Q: The target is Dnd system-associated protein 4 from Bacteroidota, possibly a single domain: MNSQEFKSNLVSKRPRYANSRIPLLEALANKGSRSSEYSQFGPIYELYIYAMMTGIKKKRRLPLPPRNLTSDFLEIGKWKRDSSLVDFLLMVIFTQTDDLNINWNELEDMEEDQLNKVISDVVTLIEEYANGGLEYLENLYEKGELENSHYMFIDIYKNNF
The starting minibinder is: MLEDDFEEFFKDADQKLEKQEKDLKKLLKEAKKKNDKEEVKKIEKKIKKIKDMKKALEKFFNN

In silico complex, binder last:
Amino acid sequence: MNSQEFKSNLVSKRPRYANSRIPLLEALANKGSRSSEYSQFGPIYELYIYAMMTGIKKKRRLPLPPRNLTSDFLEIGKWKRDSSLVDFLLMVIFTQTDDLNINWNELEDMEEDQLNKVISDVVTLIEEYANGGLEYLENLYEKGELENSHYMFIDIYKNNF
Amino acid sequence: MLEDDFEEFFKDADQKLEKQEKDLKKLLKEAKKKNDKEEVKKIEKKIKKIKDMKKALEKFFNN
Repeated sequence: MNSQEFKSNLVSKRPRYANSRIPLLEALANKGSRSSEYSQFGPIYELYIYAMMTGIKKKRRLPLPPRNLTSDFLEIGKWKRDSSLVDFLLMVIFTQTDDLNINWNELEDMEEDQLNKVISDVVTLIEEYANGGLEYLENLYEKGELENSHYMFIDIYKNNF
Repeated sequence: MLEDDFEEFFKDADQKLEKQEKDLKKLLKEAKKKNDKEEVKKIEKKIKKIKDMKKALEKFFNN
């Protein structure tokens, strides 16, 4: 019950990004623009996942600005048809962050209200680590220091999911 | 190499999943000794969730 209900509810969520990141998203991802050979992250969710992992690795957790200065995009469940993506996101959150202080196996023991709070907290972690990662990537991009190795992660990711 | 940039990140993730699986297998043995069928089923679901995350991690590296 709880792990399947957890995942089904999580995939309906729409993570948000700060509107101030839109120029970076347009430069690096395929957000509605006809990009040249420099559109290296494909869809926005691919850049978003990379940004989240970068934020976690760099210990950059950055709150979003007020909601009216943010935008959402696709529900997580619509990013890829392969349900392994959700398991990947959960693996990253539960093995690489300690912000929630929750043992992975405790989800099976939670009631619906507790589970919904964890889902909300997981989405917040994804958003805030992605924002920190986008800040980091933005700094590299502005300095001309964003290397091909950063883009190769997304190519591997795209080919495997 | 990009994989080198996140090498420690994913190595750490794998080690944590292995530890959680090992701990759950110990609890599974205890539940089986007590013939606690409901606890066995519960622990087996938790182990399957860990295995799903390990499979997702492996899928990242096997293509």
Where do they meet?

A: Two binder helices cover a largely helical site, where the target's hydrophobic Met53, Phe88, Met91 and Trp104 are bordered by its charged Lys57, Asp87, Glu108 and Asp109. All structures and binding effects here are computed, not measured.

Q: Taking the best design so far as the template each time, what does tyrosine in place of the binder's Lys16 do?

A: It comes out ahead in the prediction and becomes the template. This first-helix lysine lay against target Thr95 and hydrogen-bonded to its backbone. Tyrosine nestles against target Met91, Phe94, Thr95 and Trp104, bonding to Trp104's backbone as the pose shifts. A ring with a polar tip probably suits this greasy patch with its accessible backbone.

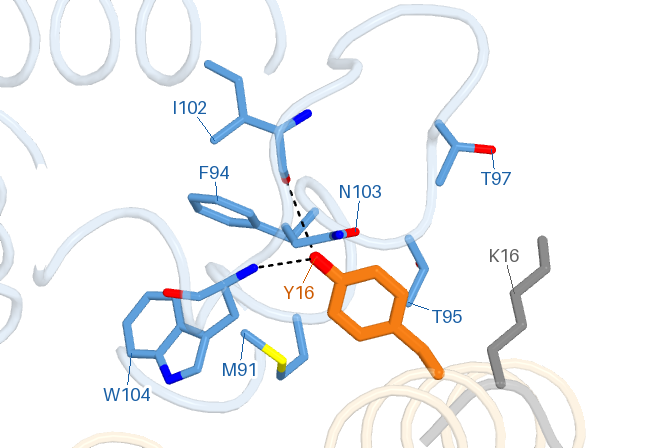
Tyrosine (orange) in place of Lys16 (gray), with target Met91, Phe94, Thr95 and Trp104 (blue). Each close-up shows one of several predicted models, with close polar atoms joined by dashes; the text goes by what most predictions agree on, which may be fewer bonds.

Q: And isoleucine in place of Phe60, in the second helix?

A: The prediction is about level, so the template stays. Isoleucine keeps target Ser84, Asn160 and Phe161 but loses Leu85 and Phe88, suggesting the ring's extra reach is dispensable.

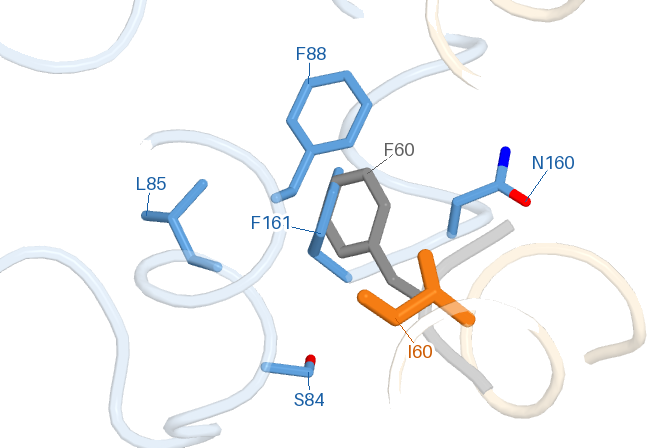
Isoleucine in place of Phe60, near target Ser84, Leu85 and Phe88.

Q: What about leucine in place of Glu3, histidine of Tyr16, tryptophan of Leu17 and asparagine of Lys45?

A: A large predicted loss, with no reliable placement on the target. Histidine may cover tyrosine's patch poorly, tryptophan may crowd target Met91, and asparagine cannot keep Lys45's salt bridge to target Glu108.

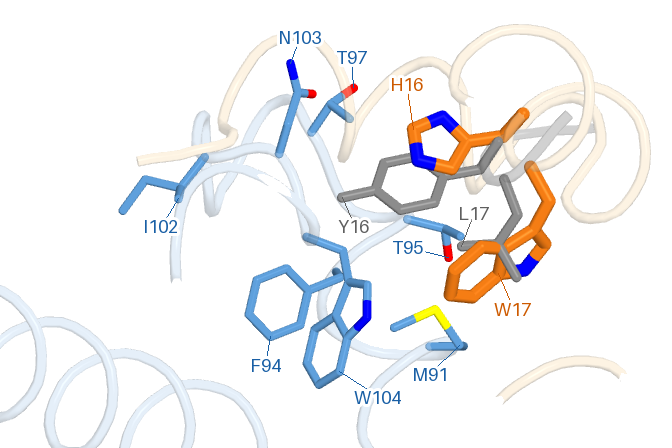
Histidine at 16 and tryptophan at 17, overlaid on the earlier pose near target Met91 and Trp104.

Q: Aspartate in place of Glu8, valine of Phe9 and phenylalanine of Tyr16?

A: This candidate falls far behind in the prediction, its pose uncertain. The first two changes shorten side chains that reached target Lys57, Met53 and Ile56. The third removes the hydroxyl that presumably bonds to target Trp104.

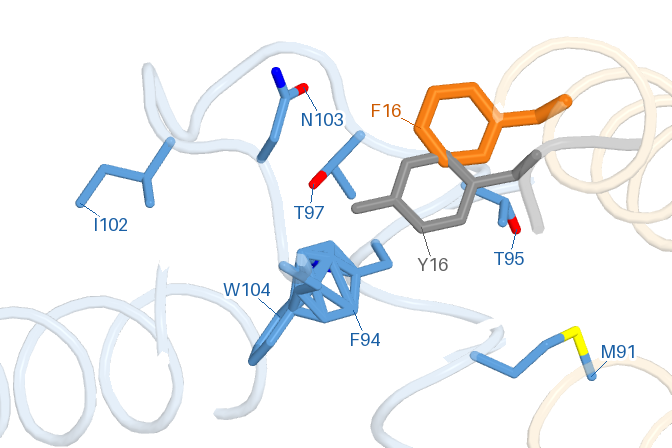
Phenylalanine in place of Tyr16, near target Phe94 and Trp104.

Q: How do glutamate in place of Lys45, asparagine of Lys46 and alanine of Leu57 fare?

A: They come out far behind in the prediction, without a dependable pose. These second-helix lysines paired with target Glu108 and Asp109, which could repel a glutamate. Alanine also gives up leucine's bulk against target Phe88 and Met91.

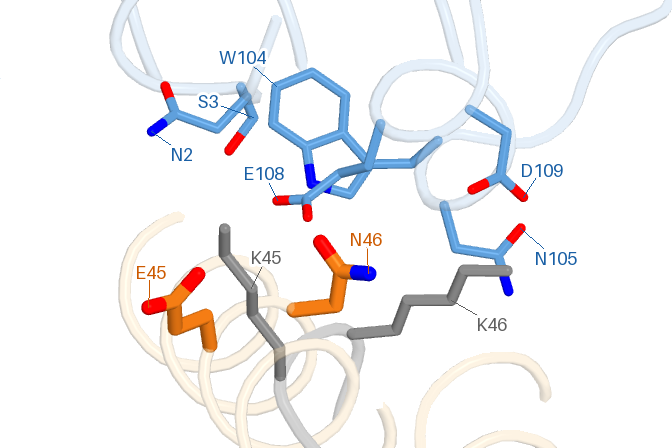
Glutamate at 45 and asparagine at 46, near target Glu108 and Asp109.

Q: Alanine in place of Leu2, tyrosine of Phe6 and serine of Ala13?

A: The predicted loss is large, and no clear binding mode emerges. Leu2 touched target Met152, Phe6 target Met53 and Phe88, and Ala13 target Met91. Trimming one side chain and adding hydroxyls to the others plausibly spoils this nonpolar face.

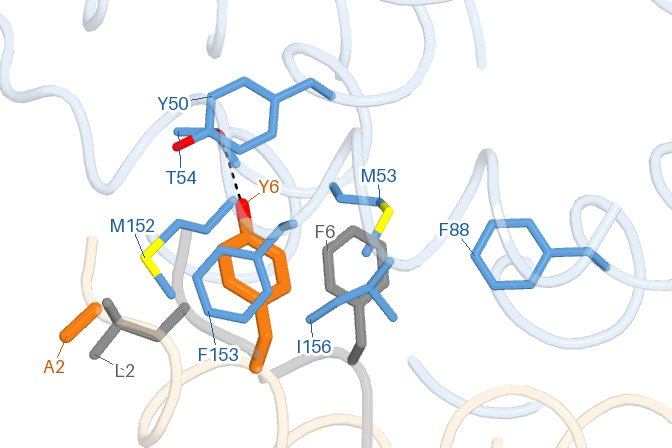
Alanine at 2 and tyrosine at 6, near target Met53, Phe88 and Met152.

Q: Leucine in place of Asp12, serine of Ala13 and histidine of Asn63?

A: Far behind in the prediction, with the placement unresolved. Asp12 and the terminal Asn63 only grazed the target, so suspicion falls on the polar serine beside target Met91, though it is never tried alone.

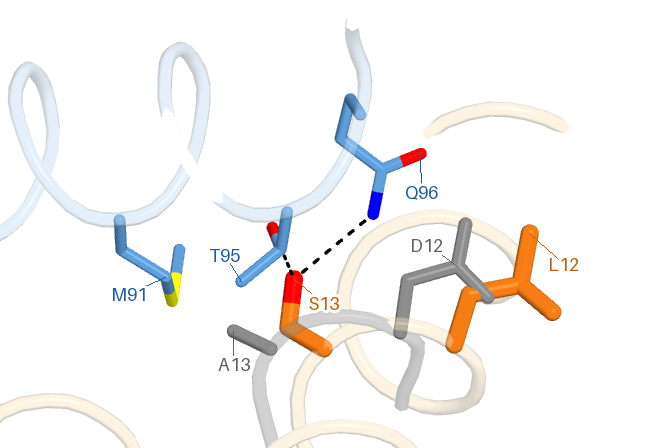
Leucine at 12 and serine at 13, near target Met91 and Thr95.

Q: Phenylalanine in place of both Ala13 and Tyr16, valine of Ile50 and leucine of the binder's Met53?

A: Together they bring a large predicted loss and no trustworthy pose. A ring at 13 may crowd target Met91, and position 16 loses its hydroxyl. Ile50 made little contact, but branched leucine may fit worse than flexible methionine against target Asp87, Met91 and Trp104.

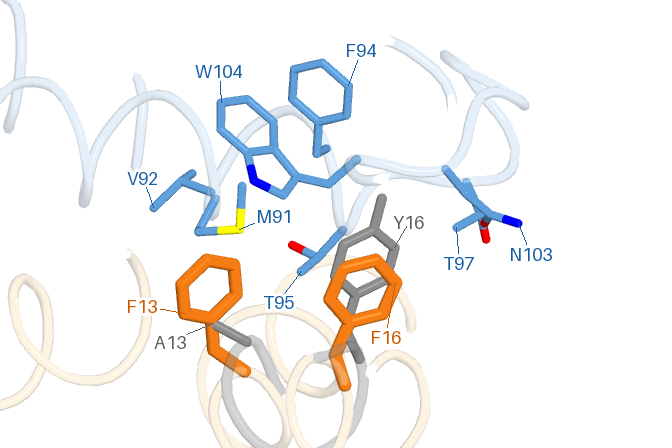
Phenylalanines at 13 and 16, overlaid on the earlier pose near target Met91 and Trp104.

Q: Isoleucine in place of Leu2, glutamine of Glu8, tyrosine of Phe9 and phenylalanine of Tyr16?

A: The candidate lands far behind in the prediction, its docking unsettled. Although conservative, these changes remove the charge facing target Lys57, add a hydroxyl near target Met53 and Ile56, and delete the one near target Trp104. Their effects cannot be separated.

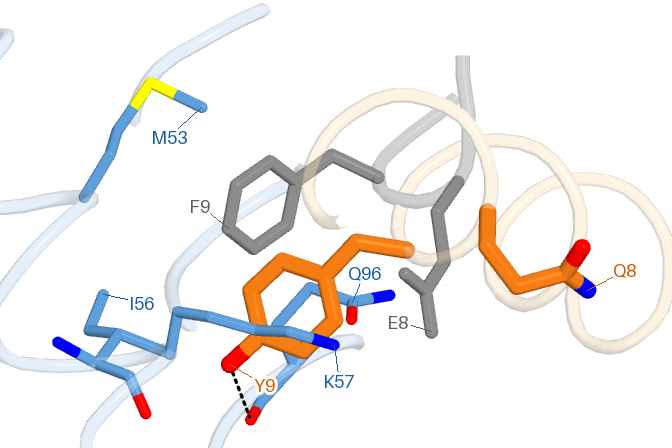
Glutamine at 8 and tyrosine at 9, near target Met53, Ile56 and Lys57.

Q: What of proline in place of Lys46?

A: That alone gives a large predicted loss, leaving no credible pose. Lysine lay along target Asn105 and Glu108 and paired with Asp109. Proline lacks that reach and charge, and may also distort the second helix.

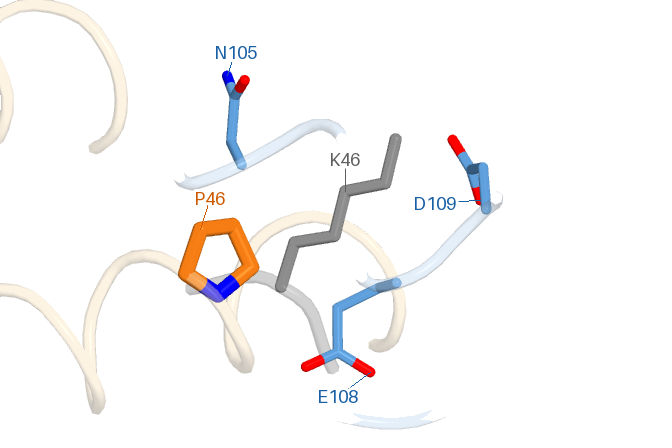
Proline in place of Lys46, near target Asn105, Glu108 and Asp109.

Q: Glutamate in place of Asp12, histidine of Lys45, serine of Ala56 and methionine of Lys59?

A: A predicted gain, and all are carried forward. Histidine trades the salt bridge for packing and a hydrogen bond with target Glu108, and also bonds to target Met1's backbone. Serine adds a hydrogen bond to target Asp87, while Glu12 and Met59 make little or no contact. The new bonds may explain the gain, but neither is isolated.

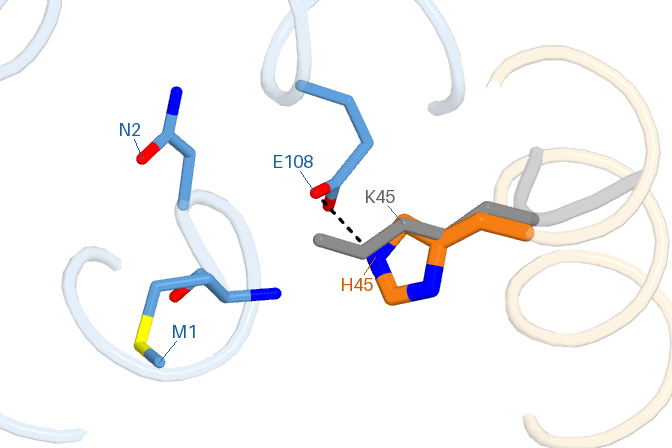
Histidine in place of Lys45, near target Met1 and Glu108.

Q: Tryptophan in place of Leu2, threonine of Gln20, phenylalanine of Leu57 and serine of Asn63?

A: This set comes out far behind in the prediction. Tryptophan gains packing on target Tyr50, Ser149 and Phe153, Phe57 keeps leucine's partners, and Ser63 loses only faint contact. Threonine bonds to target Asn103 but forfeits glutamine's hydrogen bonds to target Trp104 and Asn105. That may matter, though the contacts don't fully explain the drop.

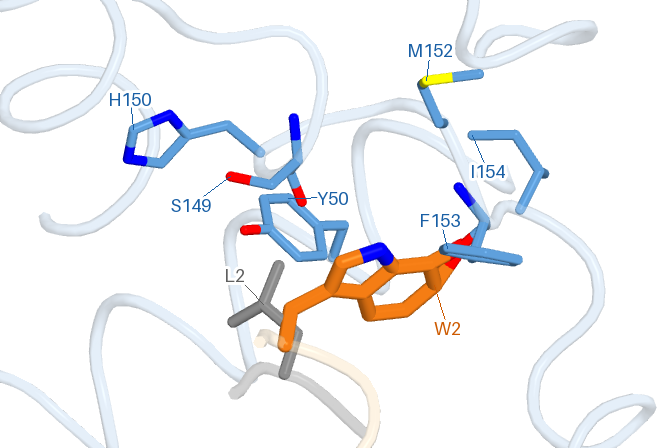
Tryptophan in place of Leu2, near target Tyr50, Ser149 and Phe153.

Q: Alanine in place of Leu2, with glutamate in place of both Phe9 and Lys46?

A: The result is a large predicted loss with no settled pose. Leu2 was marginal here, but Phe9 sat among target Met53, Ile56, Phe88 and Val92, where burying a charge is probably costly. Glu46 would also face target Asp109 with a like charge.

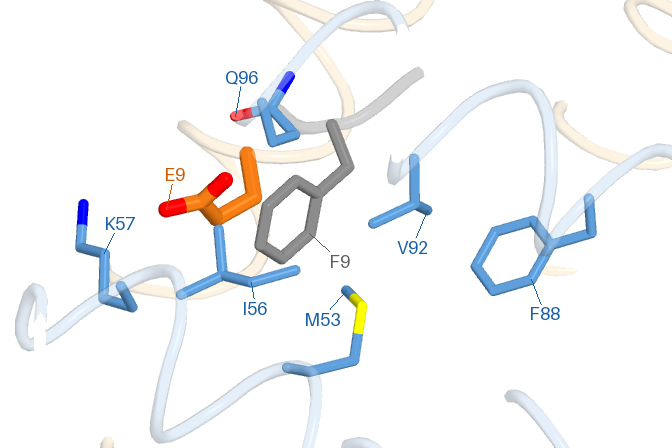
Glutamate in place of Phe9, near target Met53, Ile56, Phe88 and Val92.

Q: Lysine in place of Glu8, glutamate of Leu17, histidine of Lys49 and leucine of Phe60?

A: These fall far behind in the prediction, and the pose is unreliable. Lys8 could repel target Lys57, and Glu17 puts charge beside target Met91. Both seem likelier causes than the lightly engaged position 49, or position 60, which tolerated isoleucine.

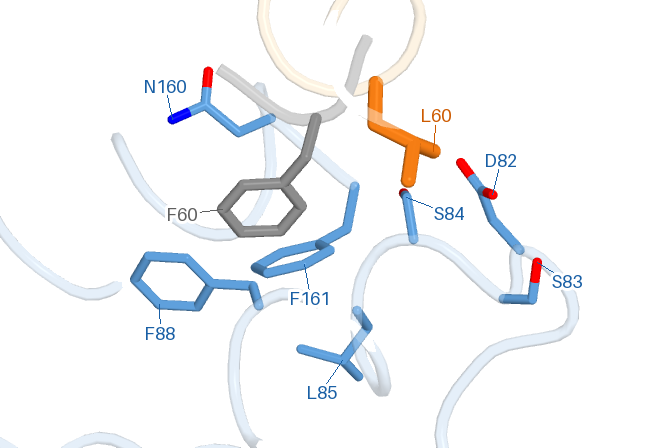
Leucine in place of Phe60, overlaid on the earlier pose near target Leu85 and Phe88.

Q: Serine in place of the binder's Met1, methionine of Asp5 and isoleucine of Phe6?

A: They come out ahead in the prediction and join the template. Met5 gives up aspartate's salt bridge to target Lys57 but lies against target Tyr50, Met53 and Lys57, while binder Glu12 now pairs with that lysine. Ile6 keeps target Phe88 and exchanges Phe153 for Met53 and Tyr157. Ser1 makes no lasting contact. Better hydrophobic coverage is a plausible shared cause.

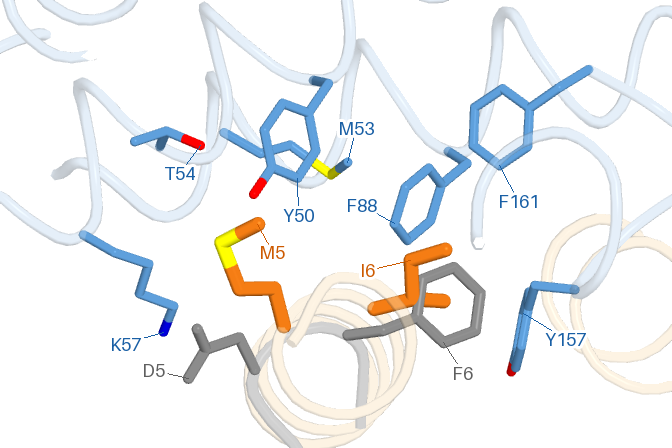
Methionine at 5 and isoleucine at 6, near target Tyr50, Met53, Lys57 and Phe88.

Q: Threonine in place of Ser1, proline of Glu12, glutamine of Leu24 and valine of Ile50?

A: The predicted loss is large. Thr1 only brushes the target. Proline removes a salt bridge to target Lys57 and may bend the first helix, while Gln24 and Val50 largely give up their predecessors' packing on target Asn105.

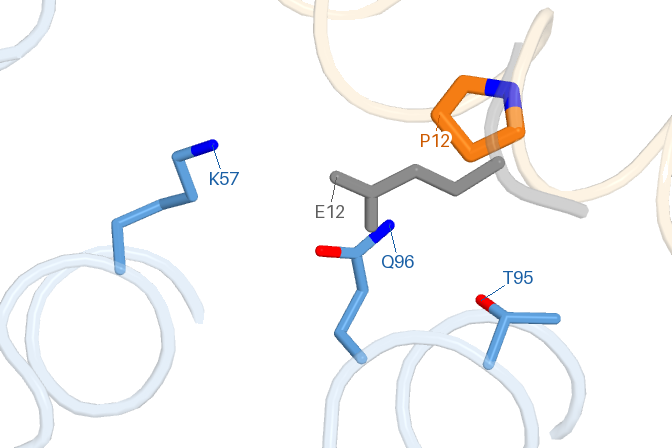
Proline in place of Glu12, near target Lys57, Thr95 and Gln96.

Q: Which design is best overall?

A: The one carrying Ser1, Met5, Ile6, Glu12, Tyr16, His45, Ser56 and Met59, which comes out far ahead of the start with a confidently modelled interface: SLEDMIEEFFKEADQYLEKQEKDLKKLLKEAKKKNDKEEVKKIEHKIKKIKDMKKSLEMFFNN

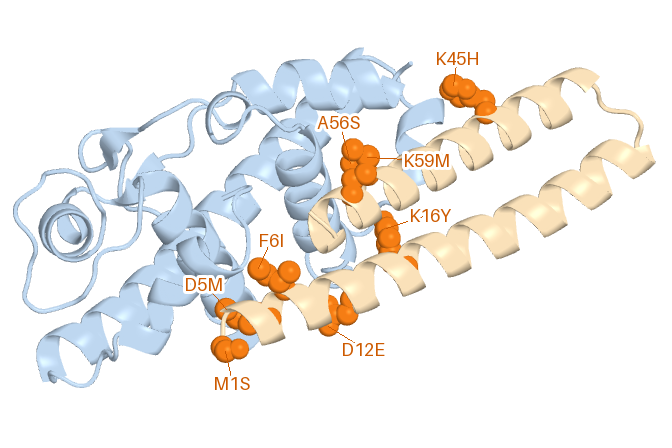
The final complex, with the target pale blue, the binder pale orange and changed side chains as orange spheres.

Q: What does this target want from a binder?

A: The predictions favor tyrosine at binder position 16, the only gain traced to a single change, and lysine at 46, facing target Asp109. Most other preferences are inferred from grouped changes.

Hydrophobic binder residues at 5, 6, 9, 17, 53 and 57, with a small alanine at 13, cover the target's Met53, Phe88 and Met91. Position 60 accepts phenylalanine or isoleucine. Around the rim, binder Glu8 and Glu12 pair with target Lys57, and binder Gln20, His45 and Ser56 hydrogen-bond to target Asn105, Glu108 and Asp87, respectively.

The predictions disfavor candidates that put proline within the helices, bring charges or hydroxyls onto the hydrophobic face at 6, 9, 13 or 17, set like charges opposite each other, or give up Tyr16.